The starting design was an 84-residue helical minibinder modelled against the sigma-24 subunit of RNA polymerase (ECF subfamily) from Runella.

Target sequence: MTSKSLPNFDEALVWDCFRDGDKKAFTEIYERFAKVLYNYAYKLTHDSQVAQDAVQELFVEIWEARERLSATDSIRFYLYRSLRRKIHRSYQTEWRADLSALQDHEVPDTLLWPSIEDMTITAESLEANIKWLKSQLEQLSAREYEALQLRFYDGLDYDQIADILQINDQSARNLITRAIQRLRRNIPDSLLHVLLYSLFQSYQ

Starting design: MSEEELARKILEEHVEPFAKELAEMGVDVDDPEQLIDGALDFLVGMYFMFEKHGVDRWDVLVEELPEILSELKEKVKEYKEELR

This is the structural model for those sequences.
């Protein structure tokens, strides 16, 4: 389980190249995300073949649609949303026609994620996620960090923050927005899975 | 007040302001990117508030997180209706 945070992976740039038909960009996206998407799909379906098929179908579909896709600076979120929708639709259409076709002796132990309980943050993942958050905040620019501190530690509104930083209100909002988007782009998969599950289990 | 009670009070007091801000920004509650950004914004806010009050009870935050996120989403929807 090596880290996915290799240096110089600019998601927006890679996504734009992929949208222009660059096969190397597409391959990089596949290699970076296919395994984590499979793990997510397996947690949702409890079926290795369904999970594998969903991920494969997702990548075929985005390649075929590449020129119609919008720009994004978060490939990971786009892929997770698209995969979840595909899986949800498959469950609605087929209603998992044959539960008696379990494949327990054919499923690798490393790919078995059978329950909603696996999406809950454990004590070990809590420590890792807090450490990740602290590390990301330390990596922000001094201006981004100051804006967040003024907003949340000092409780100031955006007009006050803008006045202190001697920028306009929109620029103060943009500092905070960029900081949050950077965190999202680097969010650990375990935290992302919990957030997606929590936020969209009670949709509708 | 125990540290656990302080952590819960901080959490309870900040869901509503965050929801109002997200609603005023026009956050689409059906867009996972925007909701994830909102949830991260809330977590960052809690980091600074816990630092400010000397609280180190992140286990309380994690325990409450699914319920807090569900409440946040619902309140954003409610406040957007009121702003219409």
């Amino acid at each position: 389980m090596t880290s996915k945070s290799l240096p110089n992976f600019d998601e927006a740039l890679v996504w734009d190249c992929f949208r222009d038909g660059d096969k190397k960009a597409f391959t990089e996206i596949y290699e970076r995300f296919a395994k984590v998407l499979y793990n997510y799909a397996y947690k949702l379906t409890h079926d290795s073949q369904v999970a594998q098929d969903a991920v494969q179908e997702l990548f075929v579909e985005i390649w075929e649609a590449r020129e119609r896709l919008s720009a994004t600076d978060s490939i990971r979120f786009y892929l997770y949303r698209s995969l979840r929708r595909k899986i949800h639709r498959s469950y609605q259409t087929e209603w998992r026609a044959d539960l008696s076709a379990l494949q327990d002796h054919e499923v690798p132990d490393t790919l078995l994620w059978p329950s909603i309980e696996d999406m809950t943050i454990t004590a070990e993942s809590l420590e890792a996620n807090i450490k990740w958050l602290k590390s990301q905040l330390e990596q922000l620019s001094a201006r981004e960090y100051e804006a967040l501190q003024l907003r949340f530690y000092d409780g100031l509104d955006y007009d006050q923050i803008a006045d202190i930083l001697q920028i306009n209100d929109q620029s103060a909002r943009n500092l905070i927005t960029r900081a949050i988007q950077r965190l999202r782009r680097n969010i650990p998969d375990s935290l992302l899975h919990v957030l997606l599950y929590s936020l969209f289990q009670s949709y509708q | 007040m125990s540290e656990e009670e302080l952590a819960r009070k901080i959490l309870e007091e900040h869901v509503e302001p965050f929801a109002k801000e997200l609603a005023e920004m026009g956050v689409d509650v059906d867009d996972p990117e925007q909701l994830i950004d909102g949830a991260l914004d809330f977590l960052v806010g809690m980091y600074f508030m816990f630092e400010k009050h000397g609280v180190d009870r992140w286990d309380v935050l994690v325990e409450e997180l699914p319920e807090i996120l569900s409440e946040l989403k619902e309140k954003v929807k409610e406040y957007k209706e009121e702003l219409r």

Helix 2 of the binder supplied most of the interface. Its I36, L40, V44, Y47 and F48 lay along a largely hydrophobic target surface, while E33 and D37 formed salt bridges with the target's R184. Helix 1 reached the target's R151 and F152, and helix 3 ran from the target's L126 to L199. Below, residues numbered above 84 are the target's, and lower ones are the binder's unless marked otherwise. All structures and outcomes here are computed predictions, and none was measured experimentally.

In trial 1, for L to S at position 35 and K to V at position 52, predicted binding was lower. S35 kept the leucine's contact with L199 but lost F200. V52 still touched Y153 and reached the target's V36 and N39 in a shifted pose, but gave up the lysine's hydrogen bond to the Y153 backbone. The starting design remained the running best.

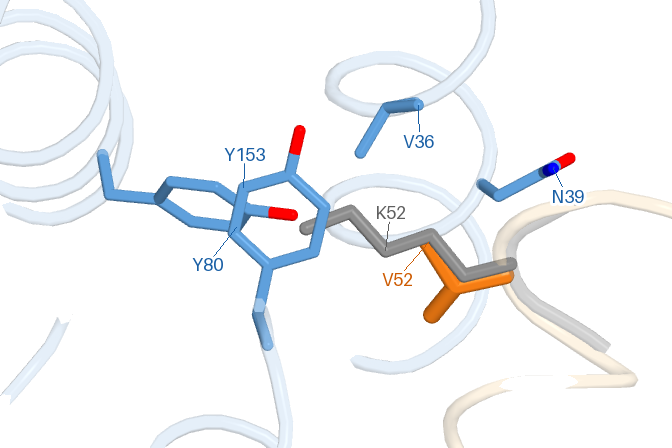
K to V at position 52 with target V36, N39 and Y153, the old side chain gray, the new one orange and target residues blue. Each close-up shows one of several predicted models, with close polar atoms joined by dashes; the text goes by what most predictions agree on, which may be fewer bonds.

In trial 2, relative to the running best, E to A at position 21 and Y to K at position 47 greatly weakened the predicted association. Alanine could make neither the salt bridge to R151 nor the hydrogen bond to Y158. K47 kept L137 and hydrogen-bonded to Y145, but left L133 and K134, which the tyrosine had covered. Either loss could have mattered, and both replacements were dropped.

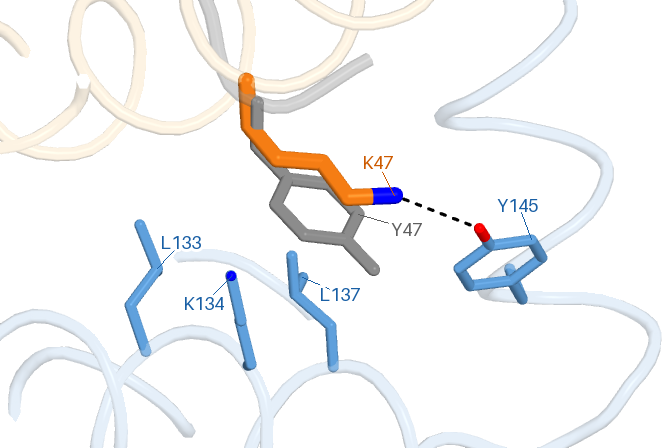
Y to K at position 47 with target L133, K134, L137 and Y145.

In trial 3, the change of D to N at position 30, D to H at position 41 and V to L at position 60 helped predicted binding. Positions 30 and 60 made no lasting contact before or after. In helix 2, D41 had rested against I180, and H41 added F152 as the pose shifted. A ring plausibly suited these nonpolar neighbors better than a carboxylate, though its contribution was not isolated. All three replacements were carried forward.

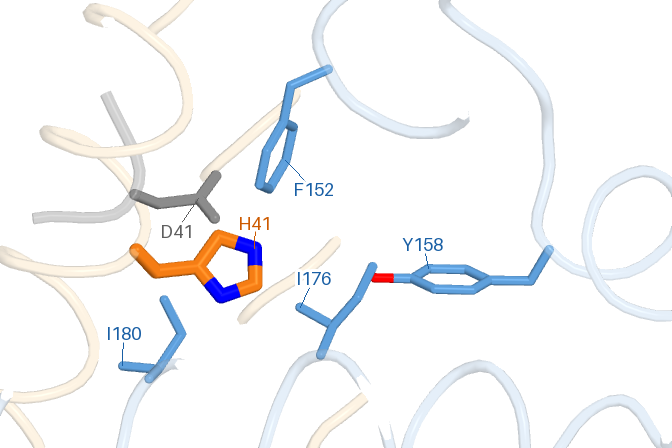
D to H at position 41 with target F152, I176 and I180.

In trial 4, for D to F at position 59 and L to R at position 65, both in helix 3, computed binding was lower. D59 had only grazed L126, whereas F59 lay against N129, I130 and L191. However, R65 lost the leucine's contact with S198, and in the shifted pose W58 left L126 and I130. The new aromatic contacts apparently did not compensate, and neither replacement was kept.

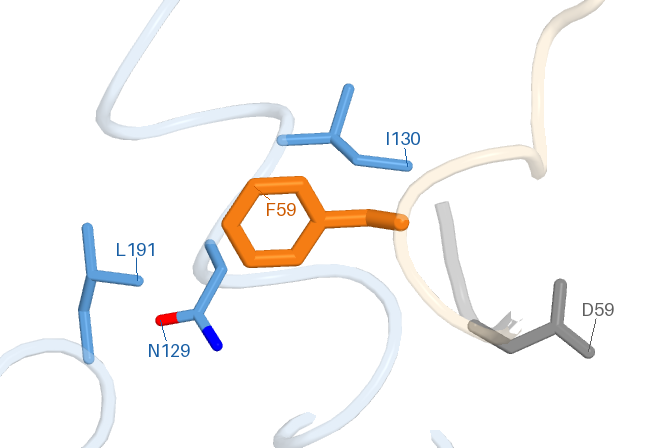
D to F at position 59 with target N129, I130 and L191.

In trial 5, relative to the running best, W to P at position 58 and S to P at position 70 strengthened the modelled association. P58 retained I130 but not L126. P70 lost the serine's hydrogen bond to the S202 backbone and sat against both S198 and S202. The pose moved, bringing L43 onto W132 and H41 onto I176. Proline restricts the backbone and may have reseated helix 3, since the local contacts alone did not explain the gain. This became the running best.

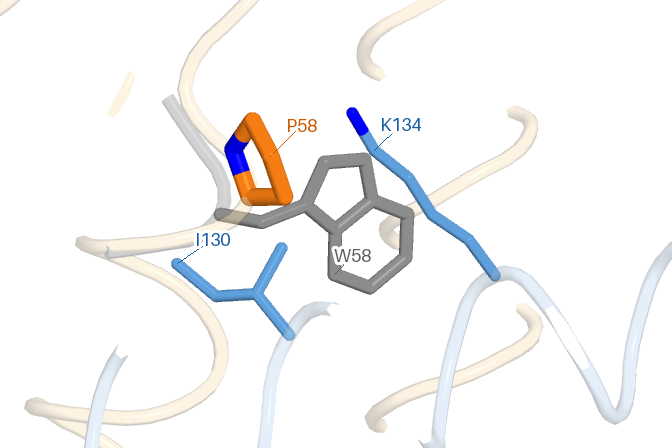
W to P at position 58 with target I130 and K134.

In trial 6, the change of G to I at position 45 and P to Q at position 70 hurt predicted binding badly. I45 pressed on F152, which the glycine had scarcely reached, and Q70 traded the proline's packing for hydrogen bonding to S198. Meanwhile F18 lost F152, and E21 lost its hydrogen bond to Y158. Bulk at position 45 may have crowded helix 1 away from the target. The pair was discarded.

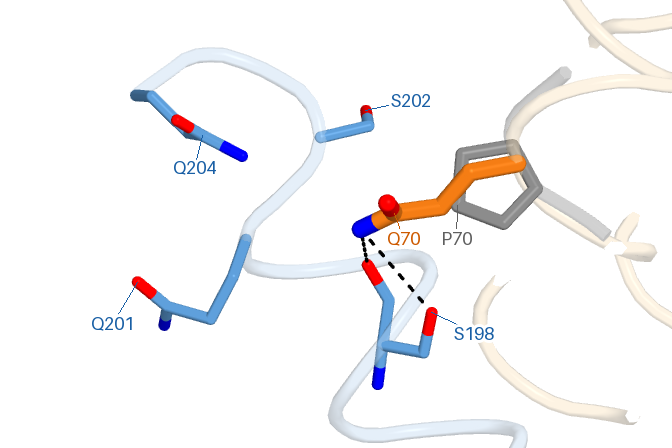
P to Q at position 70 with target S198 and S202.

In trial 7, for L to N at position 35 and V to I at position 44, predicted binding was lower. N35 still touched L199, and I44 added F152 to the valine's contacts with L137, L148, I180 and L183. Nearby, L40 lost I187 and H41 lost I176. The extra methylene may have disturbed an already snug fit, but the contacts offered no clear cause. The running best stood.

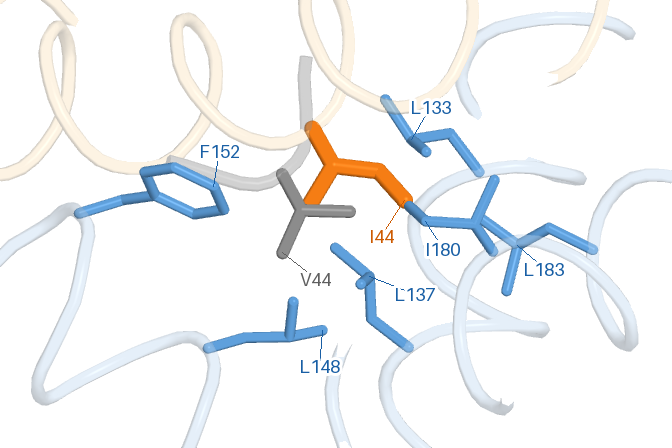
V to I at position 44 with target L137, L148, F152, I180 and L183.

In trial 8, relative to the running best, V to E at position 29 and L to D at position 35 left the computed association about the same. Loop residue 29 lost its backbone hydrogen bond to Y203 and only brushed the target's K43. D35 stayed against L199 in a shifted pose. Tolerance of a charge here suggested that leucine was not essential at position 35. Neither replacement was adopted.

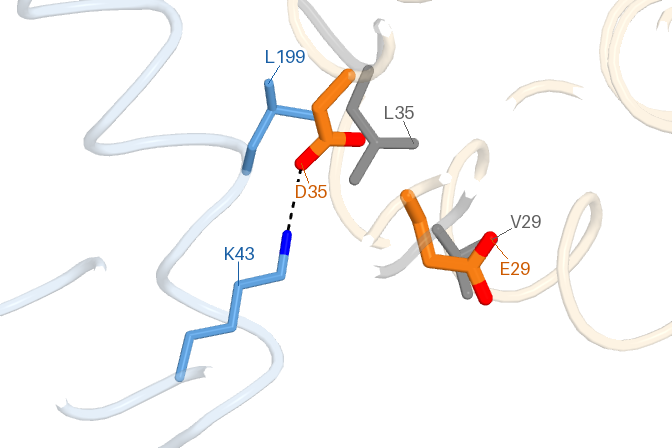
L to D at position 35 and V to E at position 29 with target K43 and L199.

In trial 9, the change of K to G at position 73 and E to D at position 74 was roughly neutral for predicted binding. Glycine gave up the lysine's hydrogen bonding to S202 and its contact with Y203, while position 74 stayed at the fringe of S202. These peripheral interactions seemed dispensable, and the running best was unchanged.

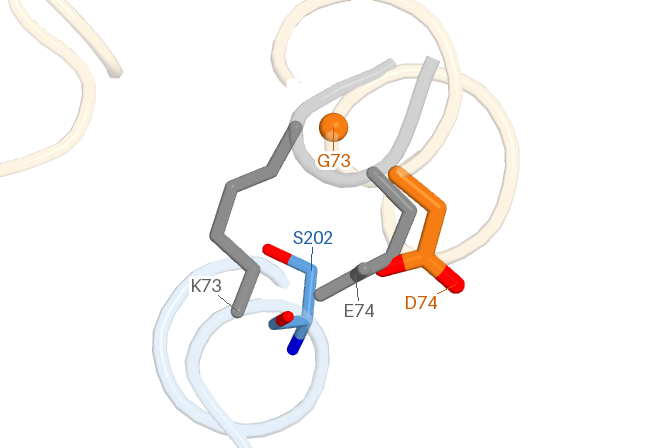
K to G at position 73 and E to D at position 74 with target S202.

In trial 10, for F to L at position 18, I to V at position 36 and P to E at position 70, modelled binding was much lower. L18 no longer reached F152, the smaller V36 lost L195 and L199, and E70 kept S202 but not S198. Packing thus thinned on all three helices as the pose shifted, with no single cause identifiable. The set was dropped.

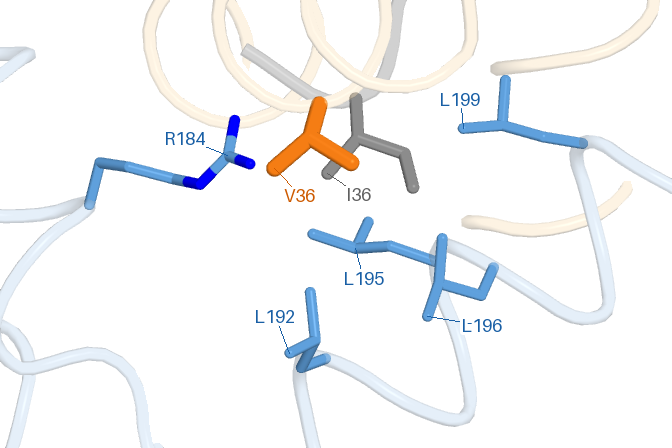
I to V at position 36 with target R184, L192, L195, L196 and L199.

In trial 11, relative to the running best, F to N at position 48 and E to A at position 63 sharply weakened the predicted association. F48 had nestled among Y145, L148, Q149 and F152, a patch that the small, polar asparagine only skimmed. A63 also largely lost the glutamate's contact with L126. Removal of the aromatic ring seemed the likelier cause, and neither replacement was retained.

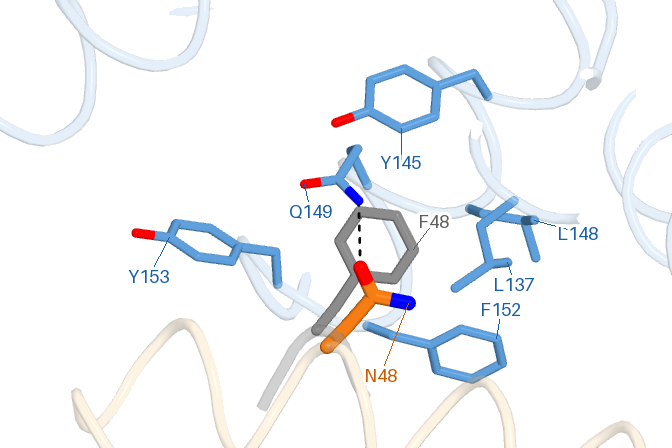
F to N at position 48 with target Y145, L148, Q149 and F152.

In trial 12, the change of D to L at position 37 and F to Q at position 48 severely hurt predicted binding. The variant could not be placed reliably on the target, so its contacts were unknown. Leucine could not reproduce the salt bridge from D37 to R184, and glutamine again put an amide where a ring had fitted. Both were set aside.

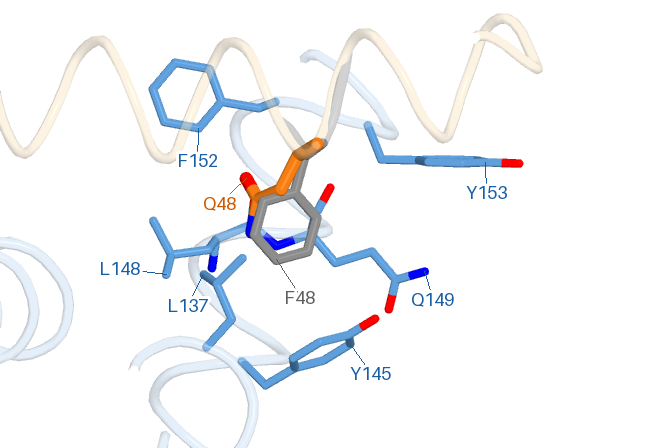
F to Q at position 48, laid onto the earlier pose, with target Y145, L148, Q149 and F152.

In trial 13, for M to V at position 49 and V to L at position 62, computed binding was higher. Position 49 remained marginal to F152. V62 had touched L126 and N129, whereas the longer L62 reached N129 and I130. Y47 also regained L133, and F48 regained Y153. Leucine may have fitted this nonpolar stretch better, although the replacements were not tested separately. Both entered the running best.

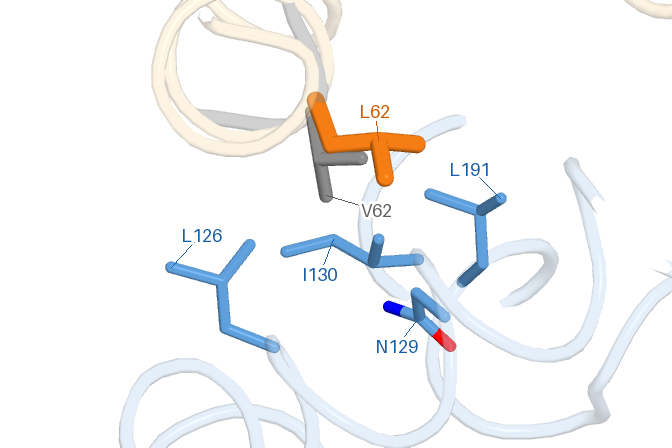
V to L at position 62 with target L126, N129 and I130.

In trial 14, relative to the running best, Y to R at position 47, L to A at position 62 and L to I at position 69 greatly weakened the modelled association. R47 made only glancing contact with L133 and L137, where the tyrosine had packed. A62 exchanged N129 and I130 for L126, and I69 exchanged L195 for S198. As with lysine earlier, a positive charge near K134 seemed a poor substitute for the ring, though the other losses could have contributed. None was kept.

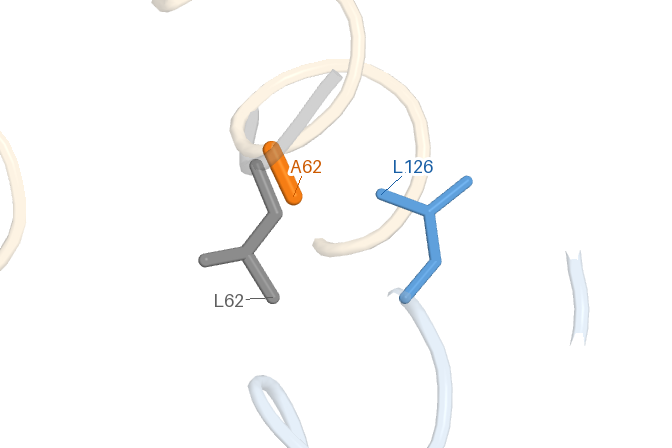
L to A at position 62 with target L126.

In trial 15, the change of P to K at position 32, E to R at position 33 and I to V at position 36 was about neutral for predicted binding. K32 gained F200, R33 lay against R184 despite their like charges, and V36 lost L195. Gains and losses may have balanced. The result also suggested that V36 alone had not caused the large drop in trial 10. The running best stood.

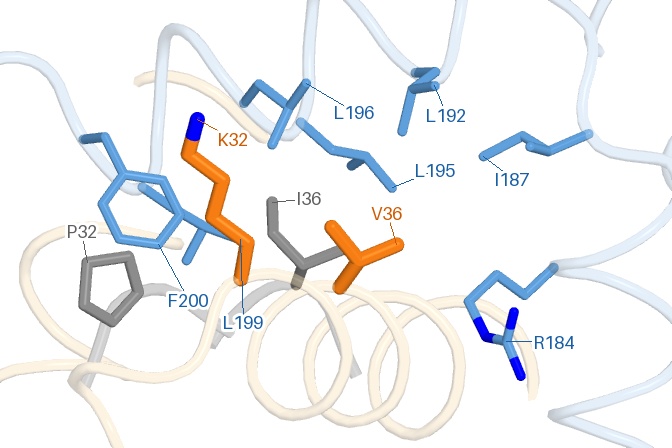
I to V at position 36 and P to K at position 32 with target R184, L192, L195, L196 and F200.

In trial 16, for E to D at position 21, G to S at position 45 and L to G at position 65, predicted binding was lower. The shorter D21 kept the salt bridge to R151 but lost the hydrogen bond to Y158. S45 moved against F152, and G65 gave up the leucine's contact with L195. Glycine may also have loosened helix 3. The set was not carried forward.

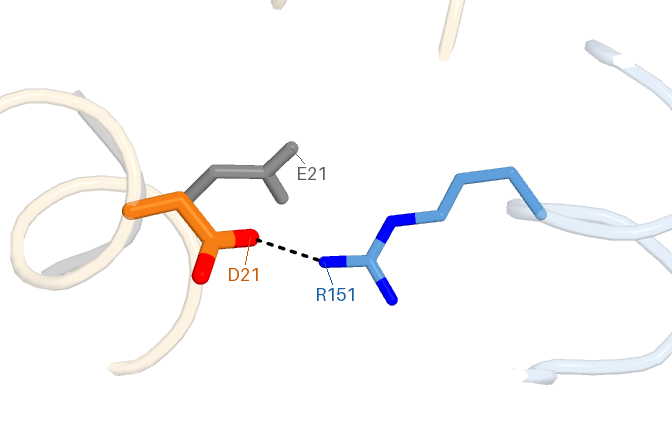
E to D at position 21 with target R151.

In trial 17, relative to the running best, H to F at position 41 and D to S at position 59 did not appreciably alter the computed association. F41 added I176 and I180 to the histidine's contact with F152, and S59 traded L126 for a hydrogen bond to E127. The shifted pose separated L40 from I187 and L43 from W132, perhaps cancelling those gains. Neither replacement was adopted.

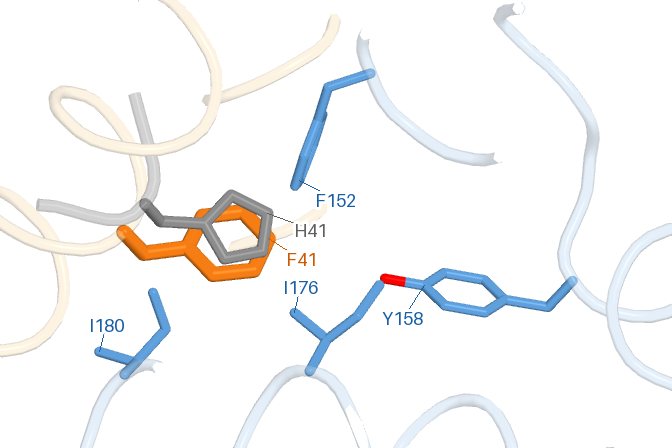
H to F at position 41 with target F152, I176 and I180.

In trial 18, the change of G to Q at position 45, I to P at position 68 and K to N at position 75 hurt predicted binding. Q45 leaned on F152 while F18 lost it, echoing trial 6. P68 lost a faint contact with the target's R81 and may have distorted helix 3. N75 lost the salt bridge to the target's D73. All three were dropped.

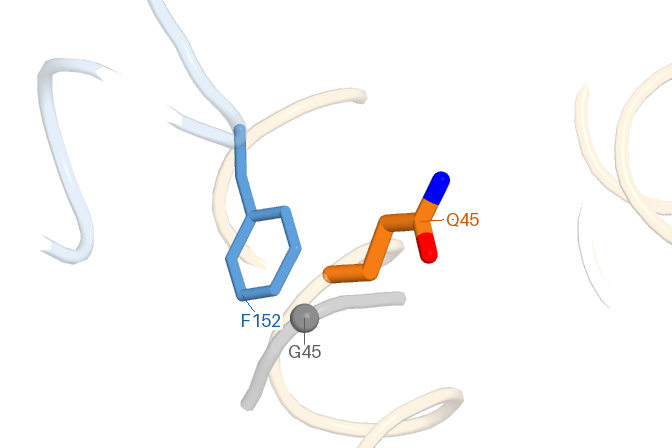
G to Q at position 45 with target F152.

The overall best was the design from trial 13, which carried N30, H41, V49, P58, L60, L62 and P70. Its interface was modelled with confidence, and its predicted binding was far better than that of the starting design.

Final design: MSEEELARKILEEHVEPFAKELAEMGVDVNDPEQLIDGALHFLVGMYFVFEKHGVDRPDLLLEELPEILPELKEKVKEYKEELR

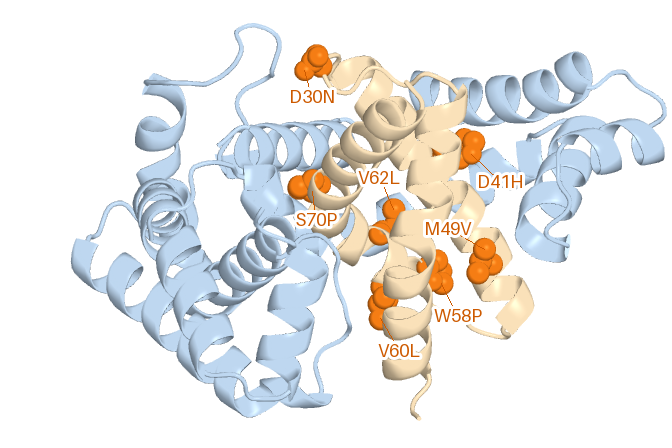
The whole final complex, with the target pale blue, the binder pale orange and side chains that differ from the start as orange spheres.

Because replacements always came in groups, the preferences at single positions remained inferences. The predictions favored a hydrophobic face on helix 2, with aliphatic residues at 36, 40 and 44 against the target's L148, I180, L183, I187 and L192 to L196. They favored aromatic rings at 47, against L133 and L137, and at 48, against Y145, L148 and F152. Around F152, they favored phenylalanine at 18, histidine or phenylalanine at 41, and glycine at 45. The preferred designs kept glutamate at 21 for R151 and Y158, and aspartate at 37 for R184. Along helix 3, the predictions favored prolines at 58 and 70, and leucines at 62, 65 and 69 against I130, L195 and L199. Positions 32, 33, 73 and 74 appeared more forgiving. The predictions weighed against positive charges at 47, amides at 48, larger residues at 45, polar replacements for P70, and the loss of leucine at 65.